Designing a nanobody against an actinomycete N-acetyltransferase

The nanobody covers a patch of this N-acetyltransferase made of a glycine-rich loop and the helical stretches around it. Every structure and binding effect described here is a prediction model's best guess, and none has been measured.

Target sequence: MTSQGTEESGTSDVSVTNDEAGQQYTASLDGESVGTAAYERSGDSIVFTHTVVEPAAEGRGVGSALVRHALDEAREQQLTVVPKCQFVAAYIERHPEYQDLTN

Starting nanobody: QVQLQESGGGLVQAGGSLRLSCAASERTFSELIMGWFRQAPGREREFLAQIGSRGERPYYAESVKDRTTISRDNAKNTVYLEMNNLNADDTGIYFCAAAWDFDGDSPDEIDYWGQGTQVTVSS

Predicted structure:
Amino acid sequence: MTSQGTEESGTSDVSVTNDEAGQQYTASLDGESVGTAAYERSGDSIVFTHTVVEPAAEGRGVGSALVRHALDEAREQQLTVVPKCQFVAAYIERHPEYQDLTN
Amino acid sequence: QVQLQESGGGLVQAGGSLRLSCAASERTFSELIMGWFRQAPGREREFLAQIGSRGERPYYAESVKDRTTISRDNAKNTVYLEMNNLNADDTGIYFCAAAWDFDGDSPDEIDYWGQGTQVTVSS
Repeated sequence: MTSQGTEESGTSDVSVTNDEAGQQYTASLDGESVGTAAYERSGDSIVFTHTVVEPAAEGRGVGSALVRHALDEAREQQLTVVPKCQFVAAYIERHPEYQDLTN
Repeated sequence: QVQLQESGGGLVQAGGSLRLSCAASERTFSELIMGWFRQAPGREREFLAQIGSRGERPYYAESVKDRTTISRDNAKNTVYLEMNNLNADDTGIYFCAAAWDFDGDSPDEIDYWGQGTQVTVSS
């Protein structure tokens, strides 16, 4: 029970944290913020409203890491996902393992 | 939904050049990573090239990088593929592709596909 408090380090380039005060997930590469996924909580639902990846960080898996982390946490918390963000909606469409979250 | 429409395909002489365009119907084009794939008969869809949302960092499949150029014009919502020195192995259906995040060269990471345009190389 020793390394659960942080996102992956070492072999992964992208780390993701949930900034609950700002209501957004934040992705970092080498200690620099390179993307965010904004959300709004509504009861047992989490509404993903906007996802931004810095253009210089494109093609490095930042957006996928943001969305995967956020959807995994939504599953753990038994939340219903409302993908108003086109990025999140497209991600779920390609990843059937998350489609049950939108019911 | 982003809709993509390829144009510029058809019959091309061996040794000639291919110049394809792909127009997007969606104003979010400038937020998308764009790419090109092709599919020869009986083969899997093969990555050719990709380019970042601002036209930076073009990346090419090793097999075609010496004769291929990808570019984009965000004012026209259009991405282009130019390939020179064509041969019979270049025959196939060429697909425009778009993704919100495109890490690598796998078709599994593509969010939106065009309908494809046939290119046939004759000797």

Residues are numbered sequentially along each chain, not by an antibody scheme. At the start, the nanobody's Ile33 (CDR1) and Ser53 (CDR2) meet target Glu58, while Arg54 (CDR2) rests on target Pro55. In CDR3, Trp100 lies against target Gln86 and Phe87, Asp101 hydrogen-bonds to target Gly63 and Ser64, and Asp111 forms a salt bridge with target Arg94. All mutations are in the nanobody. Each variant is built on and compared with the current lead, which changes only when a variant beats it.

What does Met34Leu/Glu56Val do to the starting design? It comes out behind in the prediction. Met34, in CDR1, has no steady contact, while Glu56, in CDR2, sits near the similarly charged target Glu58. Removing that repulsion looks sensible, but the model cannot place the variant reliably, and the old contacts do not explain why.

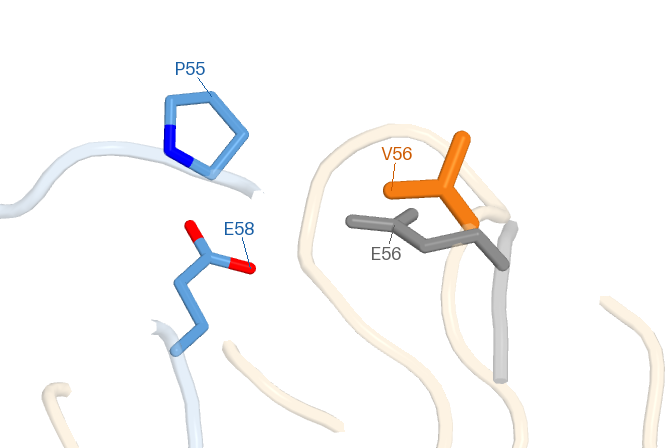
Glu56Val near target Pro55 and Glu58, with the old side chain gray, the new one orange and target residues blue. Dashes in these pictures mark polar contacts in a single prediction; the discussion ignores those that don't recur across predictions.

How does Pro58Thr/Asp103Gln/Pro107Glu fare? Predicted binding is stronger, and this becomes the current lead. Positions 58 (CDR2) and 107 (CDR3) make no steady contact before or after. In CDR3, Gln103 keeps the aspartate's packing on target Gly59 and Arg60 but leaves Gly61. The nanobody's Glu56 also no longer sits close to target Glu58. These shifts do not single out a cause.

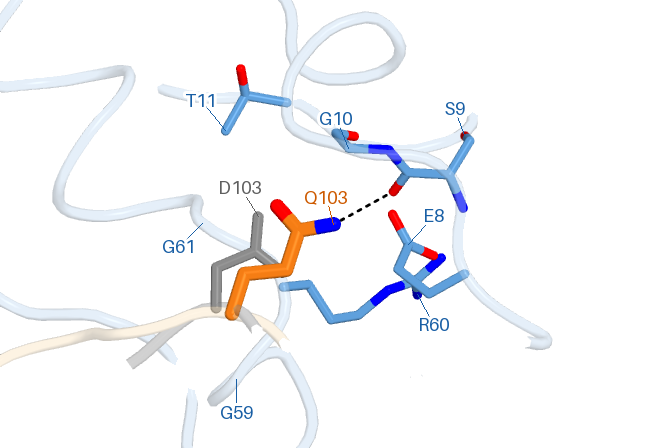
Asp103Gln by target Gly59, Arg60 and Gly61, with the old binder laid onto the new pose.

What about Gln103Leu/Glu109Asp in CDR3? This pair underperforms in silico. Leu103 trades contact with target Gly59 and Arg60 for Gly61, and Asp109 only grazes target Arg94, as the glutamate did. A greasy leucine may suit this polar loop poorly, though the shorter acid could also contribute.

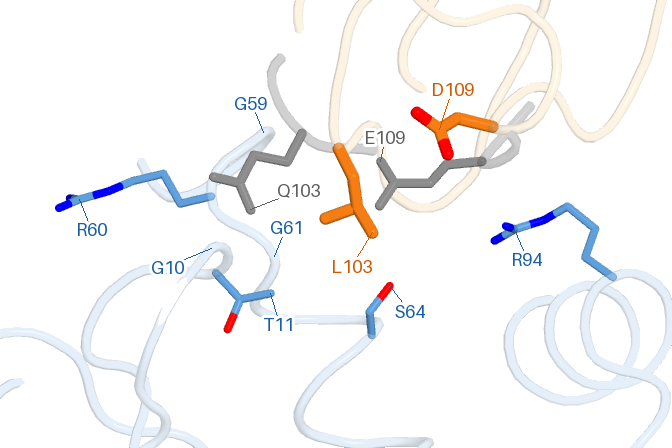
Gln103Leu/Glu109Asp with target Gly59, Arg60, Gly61 and Arg94.

Where does Ile33Leu/Ser53Ala/Gly104Ser land? It falls far behind in the prediction, with no dependable pose. In the current lead, Ile33 leans on target Glu58, Ser53 hydrogen-bonds to that glutamate through backbone and side chain, and Gly104 in CDR3 brushes target Gly59. Alanine has no hydroxyl to offer the carboxylate, a plausible cause of the drop.

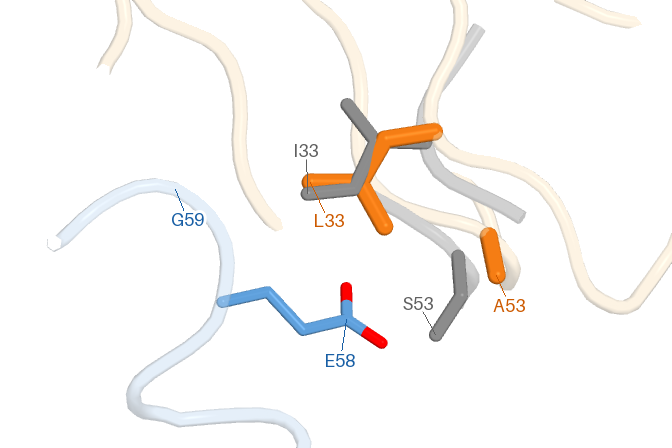
Ser53Ala and Ile33Leu beside target Glu58 and Gly59.

How does the model judge Arg54Lys/Asp101Arg/Asp105Glu? Predicted affinity is much lower, and the placement is uncertain. Arg54 normally rests on target Pro55, and Asp105 in CDR3 has no steady partner. Asp101 accepts hydrogen bonds from the backbone of target Gly63 and Ser64 at the start of a helix. Exposed amides there welcome a small acid, so a long, positive arginine is probably a poor match.

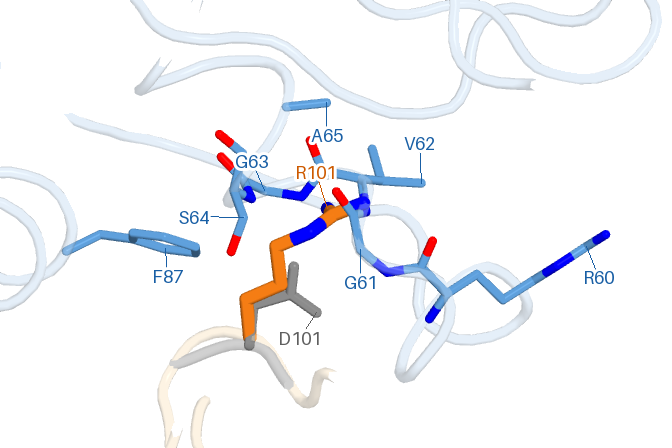
Asp101Arg near target Gly63, Ser64 and Phe87, laid onto the earlier design's pose.

What happens with Gly52Asn/Asp101Leu/Phe102Tyr? The variant is far less likely to bind, by the model, which finds no convincing arrangement. Gly52 (CDR2) and Phe102 (CDR3) only skim target Glu58 and Gly59, respectively. Leucine is close to aspartate in size but cannot accept hydrogen bonds, suggesting that shape alone is not enough at position 101.

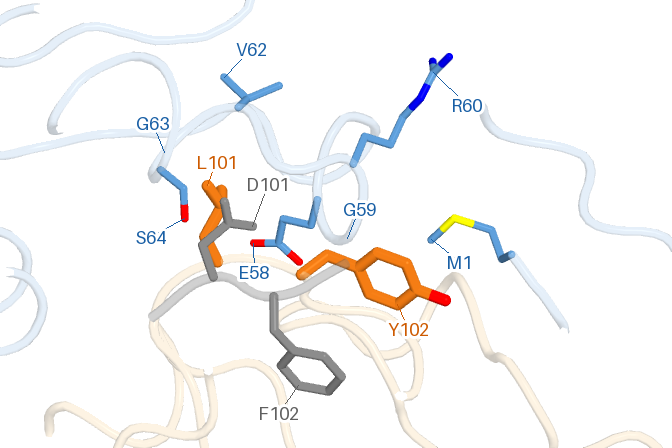
Asp101Leu/Phe102Tyr near target Gly59, Gly63 and Ser64, laid onto the earlier design's pose.

And Ser53Asn/Asp101Leu/Phe102Leu? Predicted binding is much weaker, again without a settled pose. Besides giving up Asp101's hydrogen bonds and shrinking the lightly touching Phe102, this variant puts a larger amide where Ser53 meets target Glu58. Both polar anchors change at once, so their effects cannot be separated.

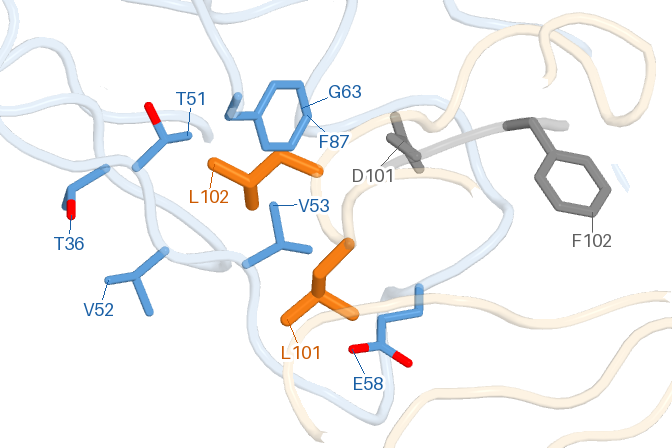
Asp101Leu/Phe102Leu near target Glu58, Gly63 and Phe87, laid onto the earlier design's pose.

What comes of Gly52Ser/Arg54Asn/Tyr112Val? It underperforms badly in silico and cannot be positioned with confidence. Gly52 and CDR3's Tyr112 have only glancing contact with target Glu58 and Ala90, respectively, while Arg54 lies against target Pro55. The shorter asparagine may cover the proline less well, or a side chain at 52 may crowd CDR2.

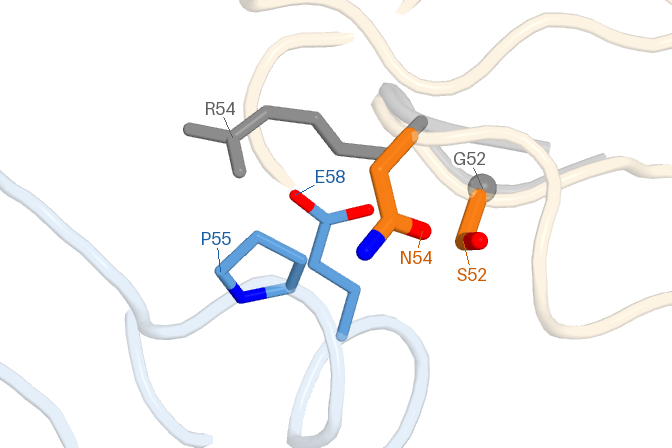
Arg54Asn and Gly52Ser beside target Pro55 and Glu58.

How does Arg57Glu/Asp108Trp compare? Predicted affinity is far lower, and no clear pose emerges. In the current lead, CDR2's Arg57 hydrogen-bonds to the backbone of target Glu58, while CDR3's Asp108 just reaches target Arg94. Glutamate cannot donate that bond and brings negative charge toward an acidic residue, although the bulky tryptophan may share responsibility.

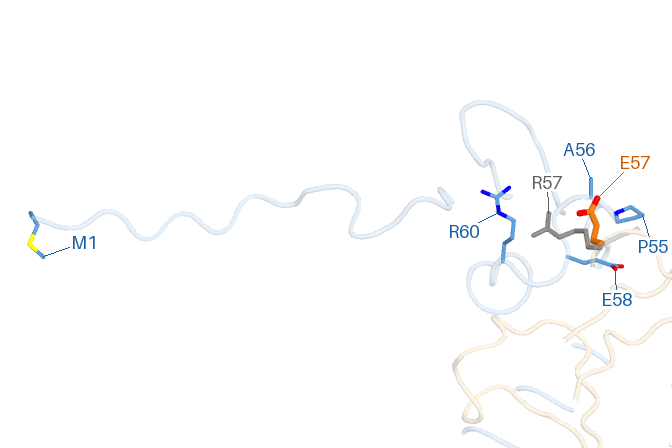
Arg57Glu near target Ala56, Glu58 and Arg60.

What is the effect of Ile33Tyr/Gly104Thr/Asp105Lys? This variant comes out well behind in the prediction, with its position unresolved. Tyrosine may be too large where Ile33 meets target Glu58. Threonine also adds a branched side chain beside target Gly59, and the charge reversal at 105 affects a residue with no steady contact.

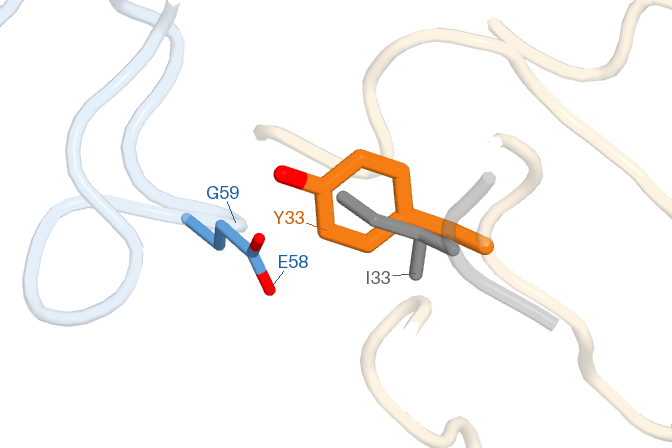
Ile33Tyr beside target Glu58 and Gly59.

What does Glu56Val/Gln103Glu/Gly104Ser bring? It outperforms the current lead in silico and replaces it. Val56 packs against target Pro55 and Ala56, small nonpolar partners that suit valine, where the glutamate had no steady contact. Glu103 moves from target Gly59 and Arg60 to Gly61, and Ser104 forms a backbone-to-backbone hydrogen bond with Gly59. Elsewhere, Arg57 gains contact with target Arg60, and Trp100 takes over target Ala90 from Asp111. Glu56Val and Gly104Ser each appeared in a losing variant, so the accompanying residues evidently matter.

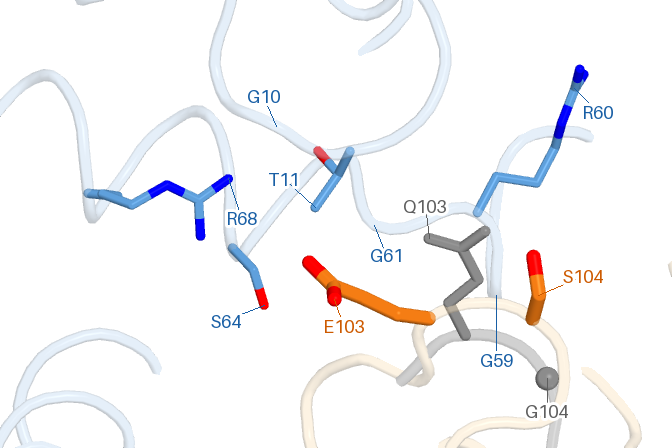
Gln103Glu/Gly104Ser with target Gly59, Arg60 and Gly61.

How does Arg57Glu/Trp100Glu/Phe102Asn perform? Predicted binding is far weaker, and the model has no firm pose. The mutations remove Arg57's hydrogen-bond donor and Trp100's broad ring, which covers target Gln86, Phe87 and Ala90. They also replace Phe102, whose backbone now bonds to that of target Arg60. An acid is probably a poor substitute for tryptophan on this largely nonpolar patch.

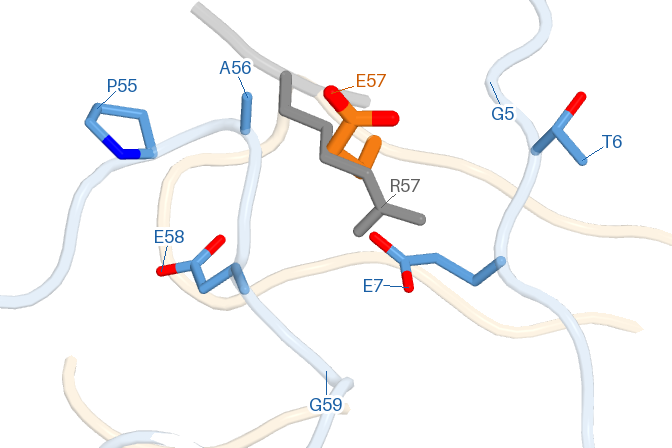
Arg57Glu near target Pro55, Ala56 and Glu58.

What follows from Trp100His/Glu103Thr/Glu109Trp? By the model, this variant is much less likely to bind, and its orientation is unclear. Histidine offers less surface than Trp100, and threonine shortens the side chain lying on target Gly61. Glu109 now makes a salt bridge with target Arg94 and a hydrogen bond to His95, and tryptophan cannot supply that charge pairing.

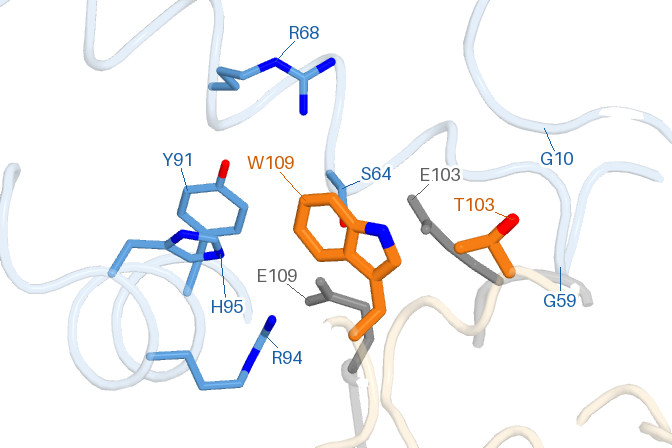
Glu109Trp and Glu103Thr with target Ser64, Arg94 and His95.

Where does Met34Leu/Glu103Gln stand? It comes out ahead in the prediction and becomes the current lead. Position 34 still has no steady contact. Gln103 exchanges the glutamate's packing on target Gly61 for a hydrogen bond to Ser64, a natural pairing of amide and hydroxyl. In CDR2, Gln50 now touches target Gly59 and bonds to its backbone, and Arg57 reaches target Ala56. These additions may explain the gain, though neither mutation is tested alone.

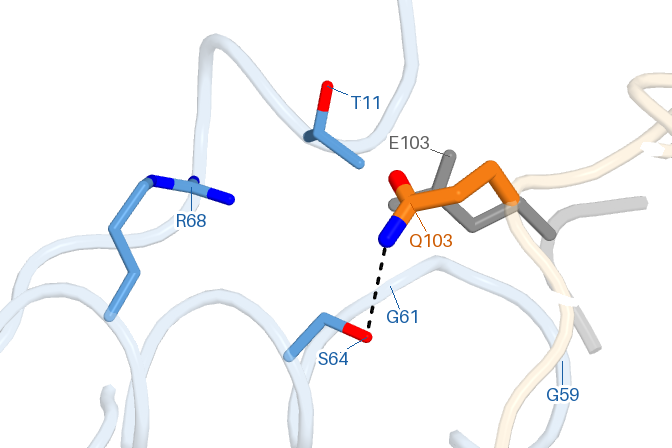
Glu103Gln with target Gly59, Gly61 and Ser64.

What about Val56Lys/Arg57Lys/Asp101Glu? Predicted affinity is much lower, with no trustworthy pose. Lysine puts charge where Val56 meets target Pro55 and Ala56. The other mutations preserve charge but alter the geometry of Arg57's bond to target Glu58 and Asp101's bonds to target Gly63 and Ser64. Exact reach may matter as much as charge.

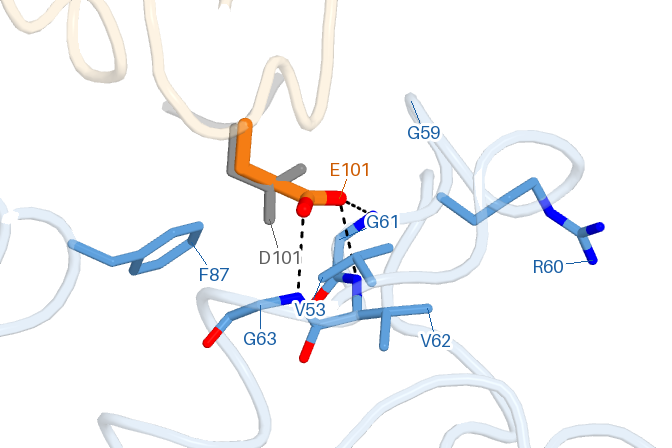
Asp101Glu near target Gly61, Gly63 and Phe87.

How does Ile33His/Ser53Tyr/Trp100Thr turn out? It underperforms by a wide margin in silico and cannot be placed reliably. Rings replace the compact Ile33 and Ser53 around target Glu58, probably crowding it. Threonine, meanwhile, is likely too small to span target Gln86, Phe87 and Ala90 as Trp100 does.

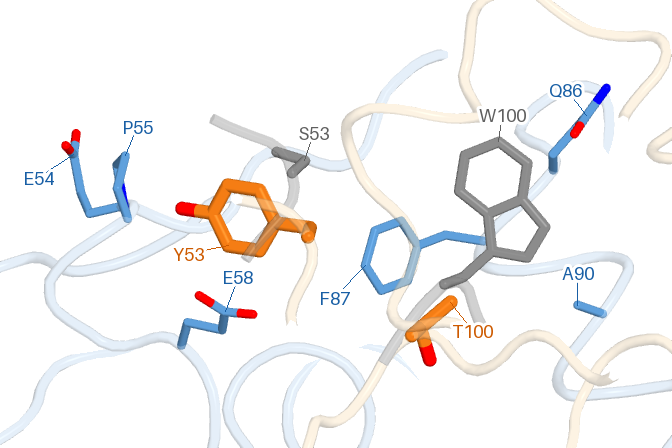
Trp100Thr and Ser53Tyr with target Glu58, Gln86, Phe87 and Ala90.

What does Ile33Leu/Arg57Leu do? Predicted binding is far weaker. Leu33 still packs on target Glu58. Leu57 keeps contact with target Ala56 but loses Arg60 and the hydrogen bond to Glu58's backbone. Gln50 also lets go of target Gly59, and Val56 of Pro55. Arg57 therefore appears to steady CDR2, despite sitting near the positive target Arg60, though a cost from Leu33 is not excluded.

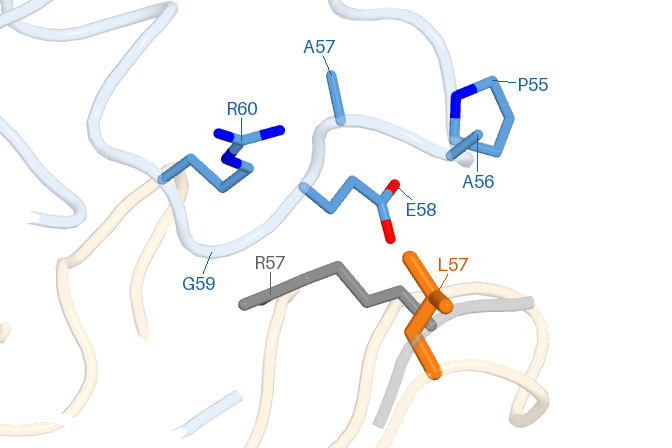
Arg57Leu with target Ala56, Glu58 and Arg60.

The best design overall carries Met34Leu/Glu56Val/Pro58Thr/Asp103Gln/Gly104Ser/Pro107Glu. Its predicted binding is far stronger than that of the starting nanobody, and the model is confident in its interface.

Final nanobody: QVQLQESGGGLVQAGGSLRLSCAASERTFSELILGWFRQAPGREREFLAQIGSRGVRTYYAESVKDRTTISRDNAKNTVYLEMNNLNADDTGIYFCAAAWDFQSDSEDEIDYWGQGTQVTVSS

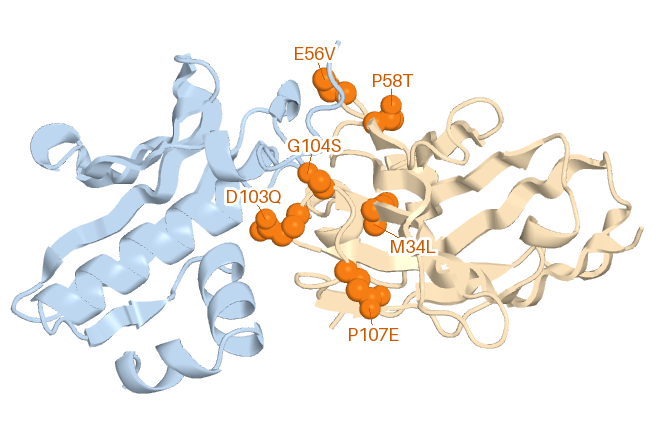
The final complex, with the target pale blue, the binder pale orange and side chains that differ from the start as orange spheres.

Because the mutations come in groups, the lessons for individual positions are inferences. Along the target's loop, the predictions favor a compact Ile33 and the small hydroxyl of Ser53 at Glu58, with Arg57 donating a hydrogen bond to that residue's backbone. Arg54 and a nonpolar Val56 cover target Pro55 and Ala56, while Gln50 and the backbones of Phe102 and Ser104 bond to the loop's glycines.

On the helices, the predictions favor the short acid Asp101 at target Gly63 and Ser64, a polar Gln103 beside Ser64, and the large aromatic Trp100 over target Gln86, Phe87 and Ala90. The acids Glu109 and Asp111 pair with target Arg94. The predictions argue against crowding target Glu58, shrinking Trp100 or replacing Ser53, Arg57 or Asp101, even with similar residues.